# A nanobody against a Nitrospira peptidyl-prolyl isomerase

The target is a peptidyl-prolyl cis-trans isomerase from an unclassified Nitrospira.

Target sequence: MSASRMSKLQTHDLAVRRVRVGDTVRVDFLAWSEEGTLVDSSLFGEPLVFTIGQHTVMRGVEKLVIGMTVGESRTEQIPPDLAFGPYRPELSCQVSRSWLEAQGVVPIVGLGLDVRKKNDTLVRMIITGLDRYRVTLDANHRLAGKSIMVQLDLLEIVDYPNSDIHCA

Starting nanobody, numbered sequentially along its chain: QVQLVESGGGLVQAGDSLRLSCAASGRTSDILIMGWFRQAPGKERERVASIIWKEDLTDYADSVKGRFTISRDNAKRTLYLQMNTLKPEDTAVYYCAAGGSPLQSYWGQGTQVTVSS

In silico complex, binder last:
């Protein structure tokens, strides 16, 4: 009978634990705008811990981490629909500069205002443009319609002990 | 690789001012954030102030708001901490830190600030 034993299995690519939906992961991350300005990061603080599918982080981050292995680093450009959403022109409007000044506001680009809408909700709006007669107010997120860069370093896939289900 | 060197520490009396400097050298173009941290004897290191490098957006620990000011000089690649109205509880080793892409933080060796009553 065969004296030839199967030698050690030759595997060119060993299966490794890869992130999938439902996993809890610990990552270091860095997010920045296309202009090179920091959006958010785990630098100087604690790594980010989240469970894929619970929607506690940006959708682009959940998608980016799927398939990663521990120790892997990925850097990708995240499109607006997976980040802060599309720019919505209907969330921008113009008001009279003189009317706004009469309310006691000195208009300056970047100034935030709480604006009461018809349904009594307050909407935070930012002055994004002004000229001699008009002021542009905008309720879009400042990164709406913009891609962002994200680097993830996967530190850990958090494994909870599984109960053995004995169905033998 | 980034090197950070702090200077400007020393012994002062309560109520005095001090200005700390942090010179950055090496590959500084990828820095996105810098900050000052401090560690008093027997305590954990704590954040004092930070600045997002390109937007001049600053953040401060509550214990130093209104007394300390973080600032920068891009041309000199230098971070500053102006410390006014110093108190004995500000006594600590102060560290400069920087971080960016690739995802990594850098720390200086620290400078001692001692405030006597």

Everything said here about binding comes from computed structures, and none of it has been measured.

## CDR3 and the surface around target L30 and F44

We begin with L103E in the binder's CDR3, and predicted affinity decreases sharply. In the starting design, our first parent, the leucine lies against target D28, F29, L30, L43 and Q151. With glutamate, the complex has no reliable placement. In this pose, the mutation probably trades a useful hydrophobic contact for a charge uncomfortably near D28.

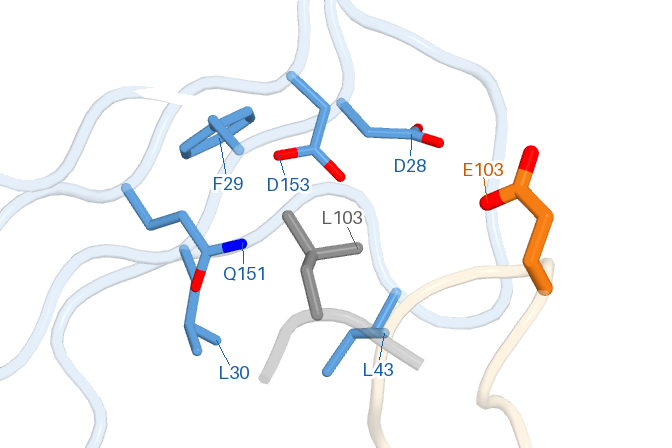
L103E laid onto the parent's pose near target D28, L30, L43 and Q151, with the old side chain gray, the new one orange and the target blue. The close-ups each come from a single predicted structure, whose polar contacts are dashed; some don't hold up in repeat predictions, and the text doesn't count them.

The next candidate combines I33L, G99E, G100L and L103D, and the predicted effect is strongly negative. In the parent, I33 of CDR1 rests on target L38 and F44, while the CDR3 glycines only graze target L43 and its surroundings. No dependable complex emerges. Losing the leucine at 103 may again matter, but we cannot separate these mutations.

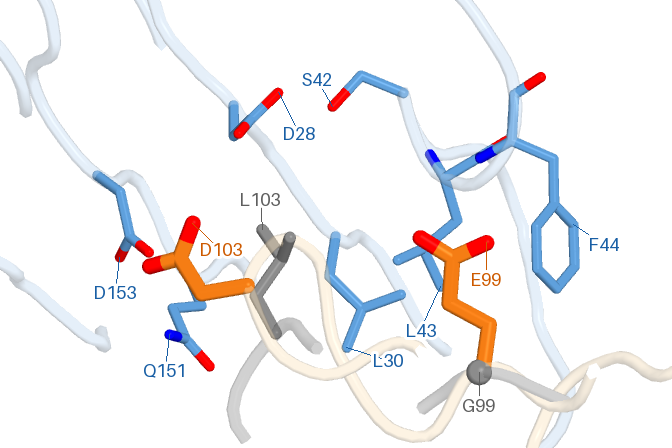
L103D and G99E laid onto the parent's pose, near target D28, L30, L43 and F44.

S105T, later in CDR3, is predicted to be beneficial. Both serine and threonine contact target F44, while binder W107 loses its contact with that ring. The extra methyl group may suit an aromatic neighbor, although the contacts do not really explain the gain. This candidate becomes the parent.

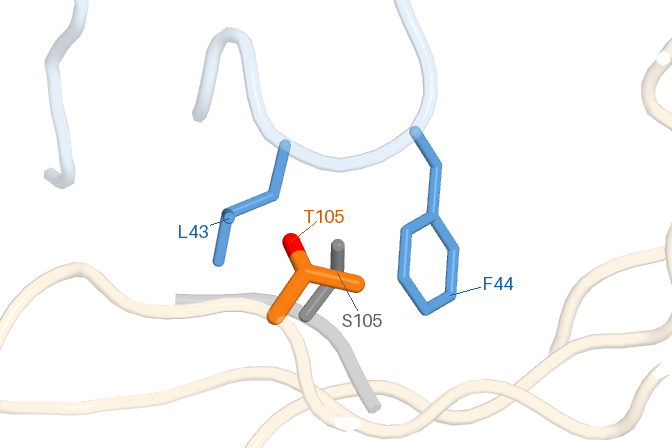
S105T beside target L43 and F44.

With G100I, predicted affinity decreases steeply. The glycine lightly brushes target L30 and L43, and the isoleucine variant cannot be placed with any certainty. Hydrophobic neighbors do not guarantee room for a side chain, and the loop's present shape may depend on glycine's small size or flexibility.

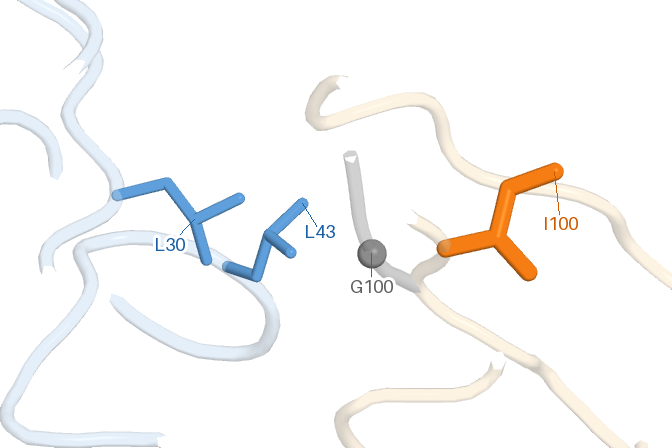
G100I laid onto the parent's pose, with target L30 and L43.

For P102F, the predicted effect is large and negative. The proline just reaches target Q151, and the phenylalanine makes only glancing contact with Q151 and L30. We seem to give up proline's restraint on the loop without finding a seat for the ring in this pose.

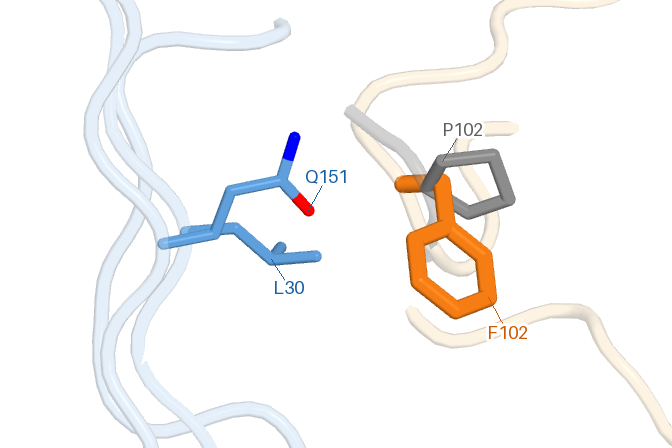
P102F near target L30 and Q151.

One residue earlier, S101P has a positive predicted effect. The serine skims target L30, W32 and Q151, whereas the proline settles against L30 and W32. Its nonpolar ring suits leucine and tryptophan, and it may also steady the loop. We carry S101P forward together with S105T.

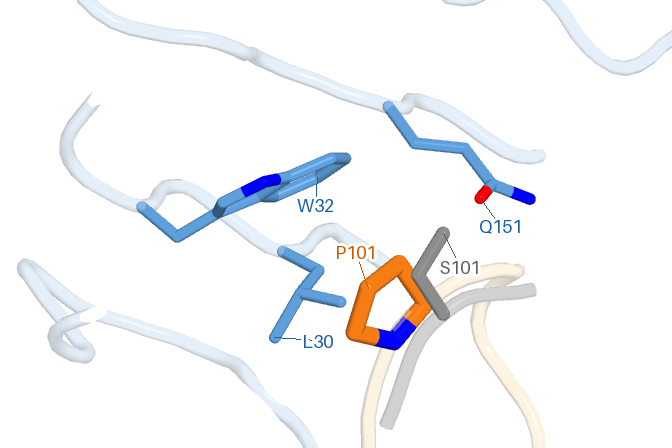
S101P with target L30, W32 and Q151.

## CDR3 together with CDR1 and CDR2

G35V, S50T, G99R and L103I together are predicted to be highly deleterious. In the parent, binder S50 contacts target F44, and G35 and G99 lie at the fringe of the same ring. Binder L103 now also reaches target D153, and its backbone hydrogen-bonds to Q151. The candidate has no trustworthy pose. Crowding around F44 is plausible, but no single mutation can be blamed.

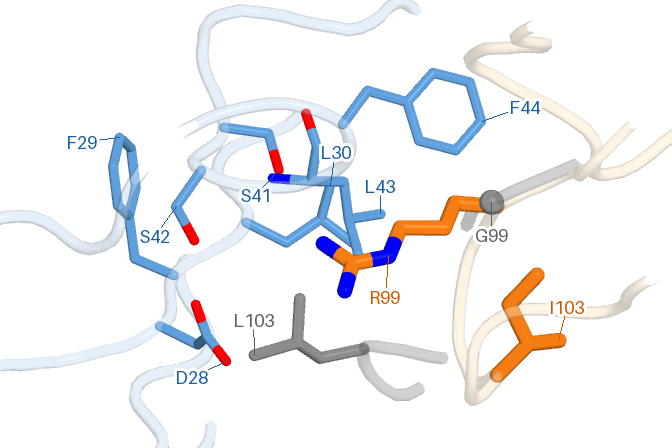
L103I and G99R laid onto the parent's pose, near target D28, L30, L43 and F44.

We return to P102F, now with proline at 101, and predicted affinity decreases greatly. The parent's P102 still has only marginal contact with target Q151, and this time the phenylalanine variant finds no convincing placement. The neighboring proline is apparently not enough to accommodate the ring.

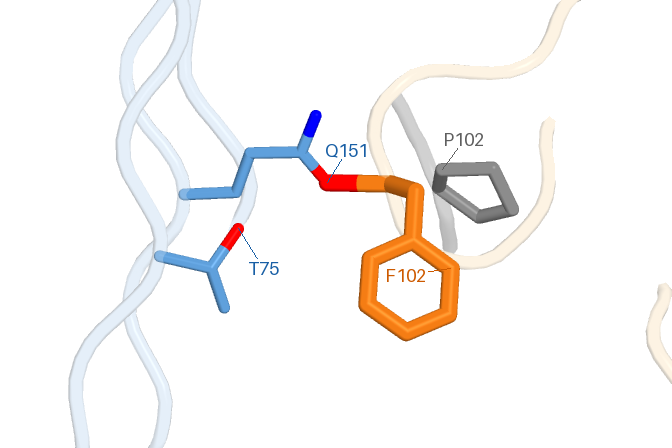
P102F with target T75 and Q151.

G100D is predicted to be strongly deleterious. The glycine's faint contacts with target L30 and L43 give way to an unresolved binding mode. A carboxylate is a poor partner for leucines, but isoleucine also fared badly here, so room or backbone shape in this pose is the likelier shared cause.

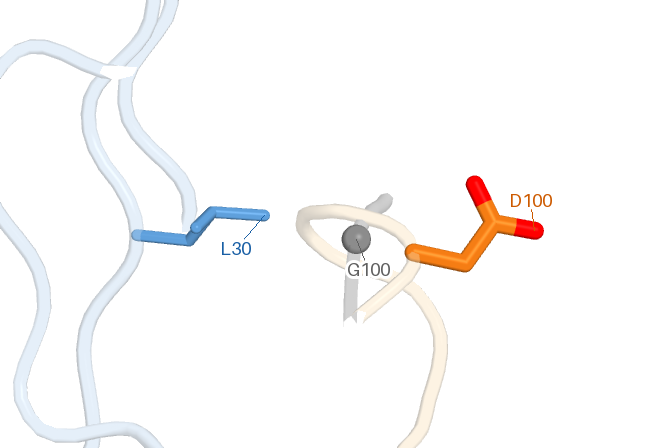
G100D laid onto the parent's pose beside target L30.

Now take L32I, I33L, G99Y and G100L, whose joint predicted effect is very negative. In the parent's CDR1, L32 lies against target L30, W32 and L38, and I33 against L38 and F44. The candidate yields no reliable complex. Swapping leucine and isoleucine keeps the hydrophobicity but moves the branch point, which could disturb that fit. The bulk replacing both glycines could equally be responsible.

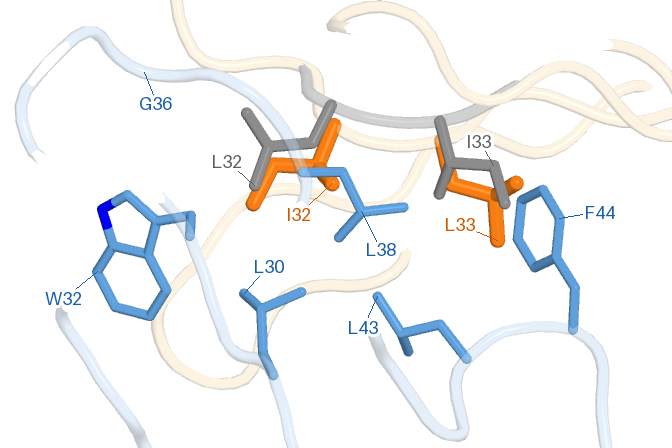
L32I and I33L laid onto the parent's pose, near target L30, W32, L38 and F44.

With S50V, G100V, P102F and L103E together, predicted affinity increases. The pose shifts, and CDR3 meets the target in a new way. Binder F102, in place of a proline that hardly engaged, lies against target W32, T75 and M149, a largely nonpolar patch well suited to an aromatic ring. The backbones of binder V100, F102 and E103 hydrogen-bond to target Q151. Position 103 gives up the leucine's side-chain contacts, and V50 keeps the serine's contact with target F44.

The shift reaches beyond CDR3. Binder I33 gains target S41 and L43, binder F37 moves from target F44 to L43, and binder K54 loses its hold on target E35 and G36.

Notice that P102F and L103E were each predicted to be deleterious alone. The likely lesson is that the shifted pose asks different things of these positions, though we cannot say which mutation causes the shift. The whole set goes into the new parent.

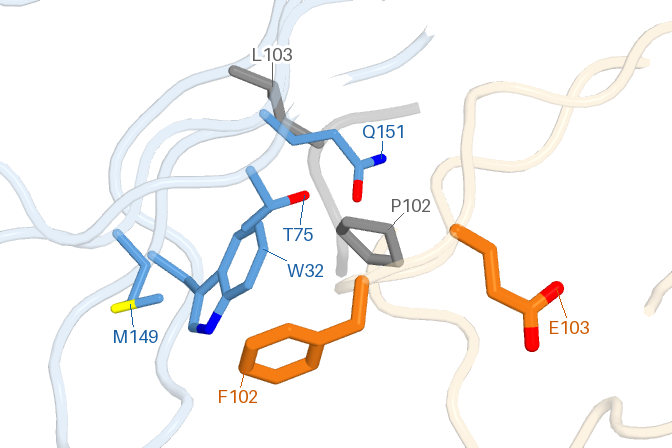
L103E and P102F, with the old binder laid onto the new pose, near target W32, T75, M149 and Q151.

## The strands around target Q151 and the loop at T37

The combination of I52L, G99K, F102I and Q104W has a strongly negative predicted effect. In the parent, I52 of CDR2 contacts target L38 and F44, G99 grazes L30 and L43, and Q104 sits loosely by S73, Q151 and D153. The candidate cannot be positioned reliably. Removing the ring that covers target W32, T75 and M149 may be costly, but the other mutations are suspects too.

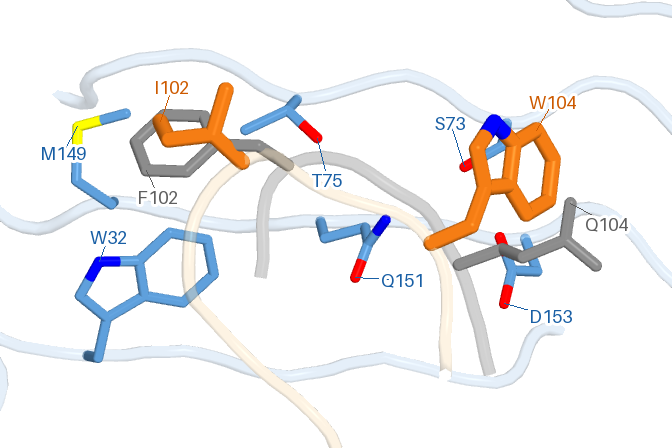
F102I and Q104W near target W32, S73, T75, M149, Q151 and D153.

E55D, in CDR2, is predicted to be neutral. The glutamate only brushes target T37, and the shorter aspartate has no consistent contact at all. This edge of the interface seems to contribute little, and we keep the parent.

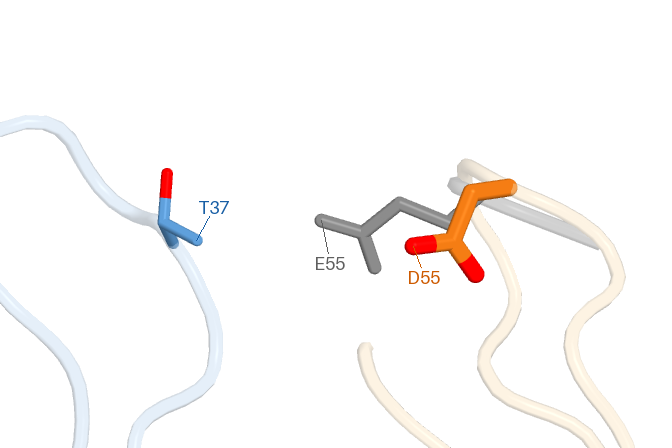
E55D near target T37.

For T105R, predicted affinity decreases substantially. In the parent, the threonine rests on target L43 and hydrogen-bonds to D153 through both its backbone and its side chain. The arginine variant adopts a different pose, with a salt bridge to target D28, hydrogen bonds to the backbone of S42 and G45, and contacts with L43 and F44. Those interactions look attractive, but they apparently do not make up for leaving the parent's arrangement and its bonds to D153.

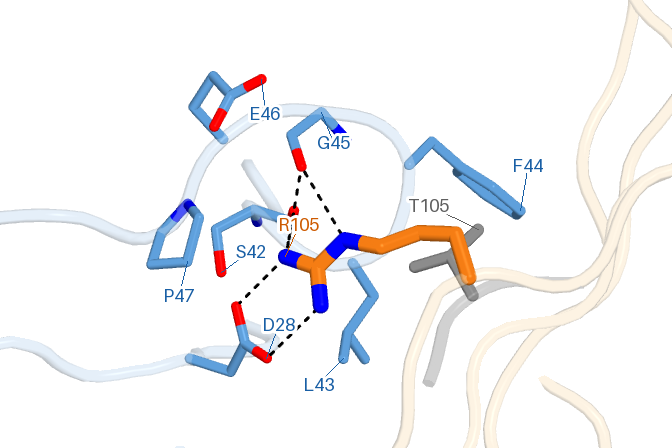
T105R, with the old binder laid onto the new pose, near target D28, S42, L43, F44 and G45.

Next door, Q104M is predicted to be severely deleterious. The glutamine has only light contact with target S73, Q151 and D153, yet the methionine variant has no credible pose. An amide may suit these polar neighbors better than a thioether does, though such slight contacts hardly explain so large an effect.

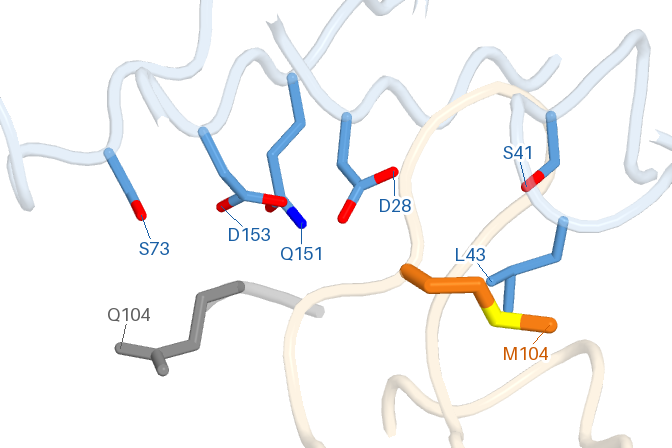
Q104M laid onto the parent's pose, near target S73, Q151 and D153.

## Around target W32, L30 and F44

P101E leaves predicted affinity essentially unchanged. The proline lies against target L30 and W32. The glutamate loses L30, but stays against W32 and adds a hydrogen bond to it. One interaction may offset the other, and the parent keeps its proline.

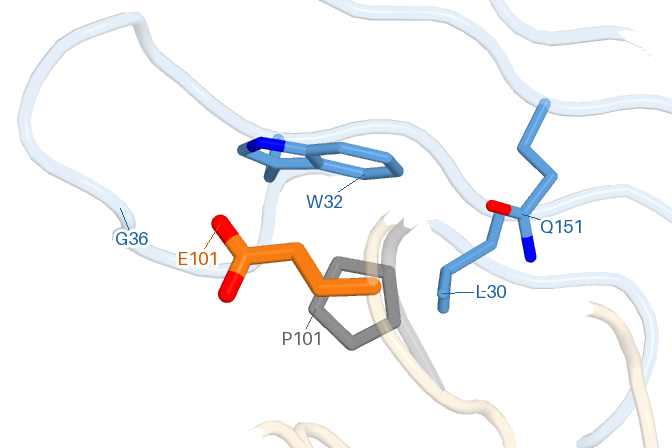
P101E with target L30 and W32.

The predicted effect of G99S is markedly negative. Where glycine only skims target L30 and L43, serine makes firmer contact with L30. Elsewhere, binder R47 gains target G45, but binder T105 loses L43. Even a small side chain at 99 may push the loop out of its preferred fit.

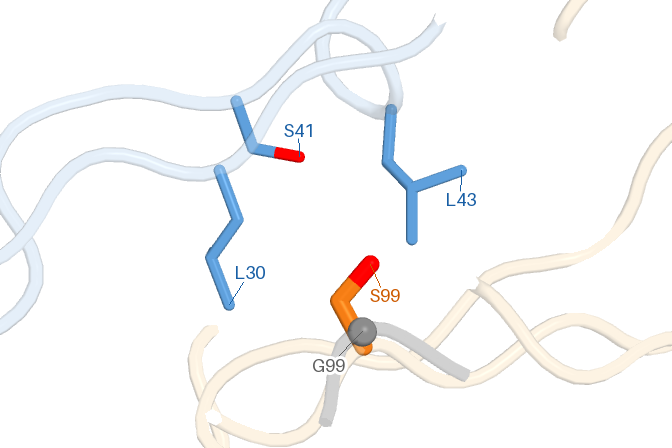
G99S near target L30, S41 and L43.

With S29F, V50S, V100A and Q104D, predicted affinity decreases heavily. In the parent, S29 of CDR1 has no lasting target contact, V50 sits against target F44, and the backbone of V100 bonds to Q151. No reliable complex is found. Shrinking both valines may loosen the fit, and an aspartate at 104 could be repelled by target D153, but their separate effects are unknown.

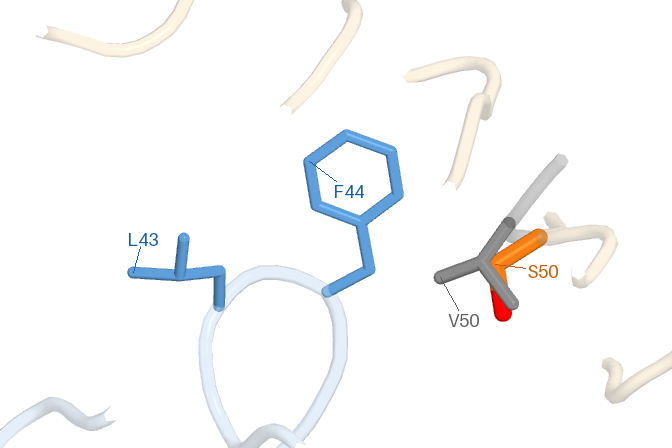
V50S beside target L43 and F44.

## What this target wants

The best design carries S50V, G100V, S101P, P102F, L103E and S105T. Its modelled interface is confident, and it is predicted to bind far better than the starting nanobody.

Final sequence: QVQLVESGGGLVQAGDSLRLSCAASGRTSDILIMGWFRQAPGKERERVAVIIWKEDLTDYADSVKGRFTISRDNAKRTLYLQMNTLKPEDTAVYYCAAGVPFEQTYWGQGTQVTVSS

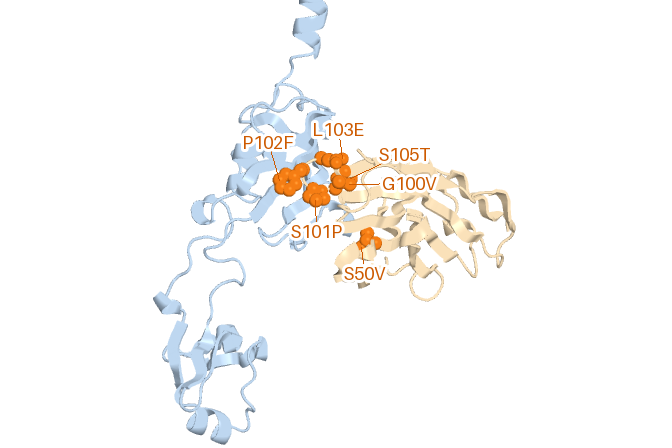
The final complex, with the target pale blue, the binder pale orange and the side chains that differ from the start as orange spheres.

The predictions favor nonpolar cover for target L30, W32, L38, L43 and F44. Binder L32 and I33 supply it from CDR1, V50 and I52 surround target F44, and F37, A97 and W107 gather around L43. Binder R47 adds a hydrogen bond to the backbone of target F44.

In CDR3, they favor an aromatic ring at 102 against target W32, T75 and M149, and backbone hydrogen bonds from 100, 102 and 103 to target Q151. This arrangement appears when V50, V100, F102 and E103 arrive together, so they are best kept as a set. Position 105 is best served by a small hydroxyl-bearing threonine, which reaches both target L43 and D153. Position 101 accepts proline or glutamate against target W32, and position 55 accepts either acidic residue.

The predictions argue against any side chain tried at 99, against arginine at 105, and against replacing the glutamine at 104 with methionine. They also caution against judging a CDR3 residue apart from its neighbors, because a side chain that is deleterious in one modelled pose can belong to a better design in another.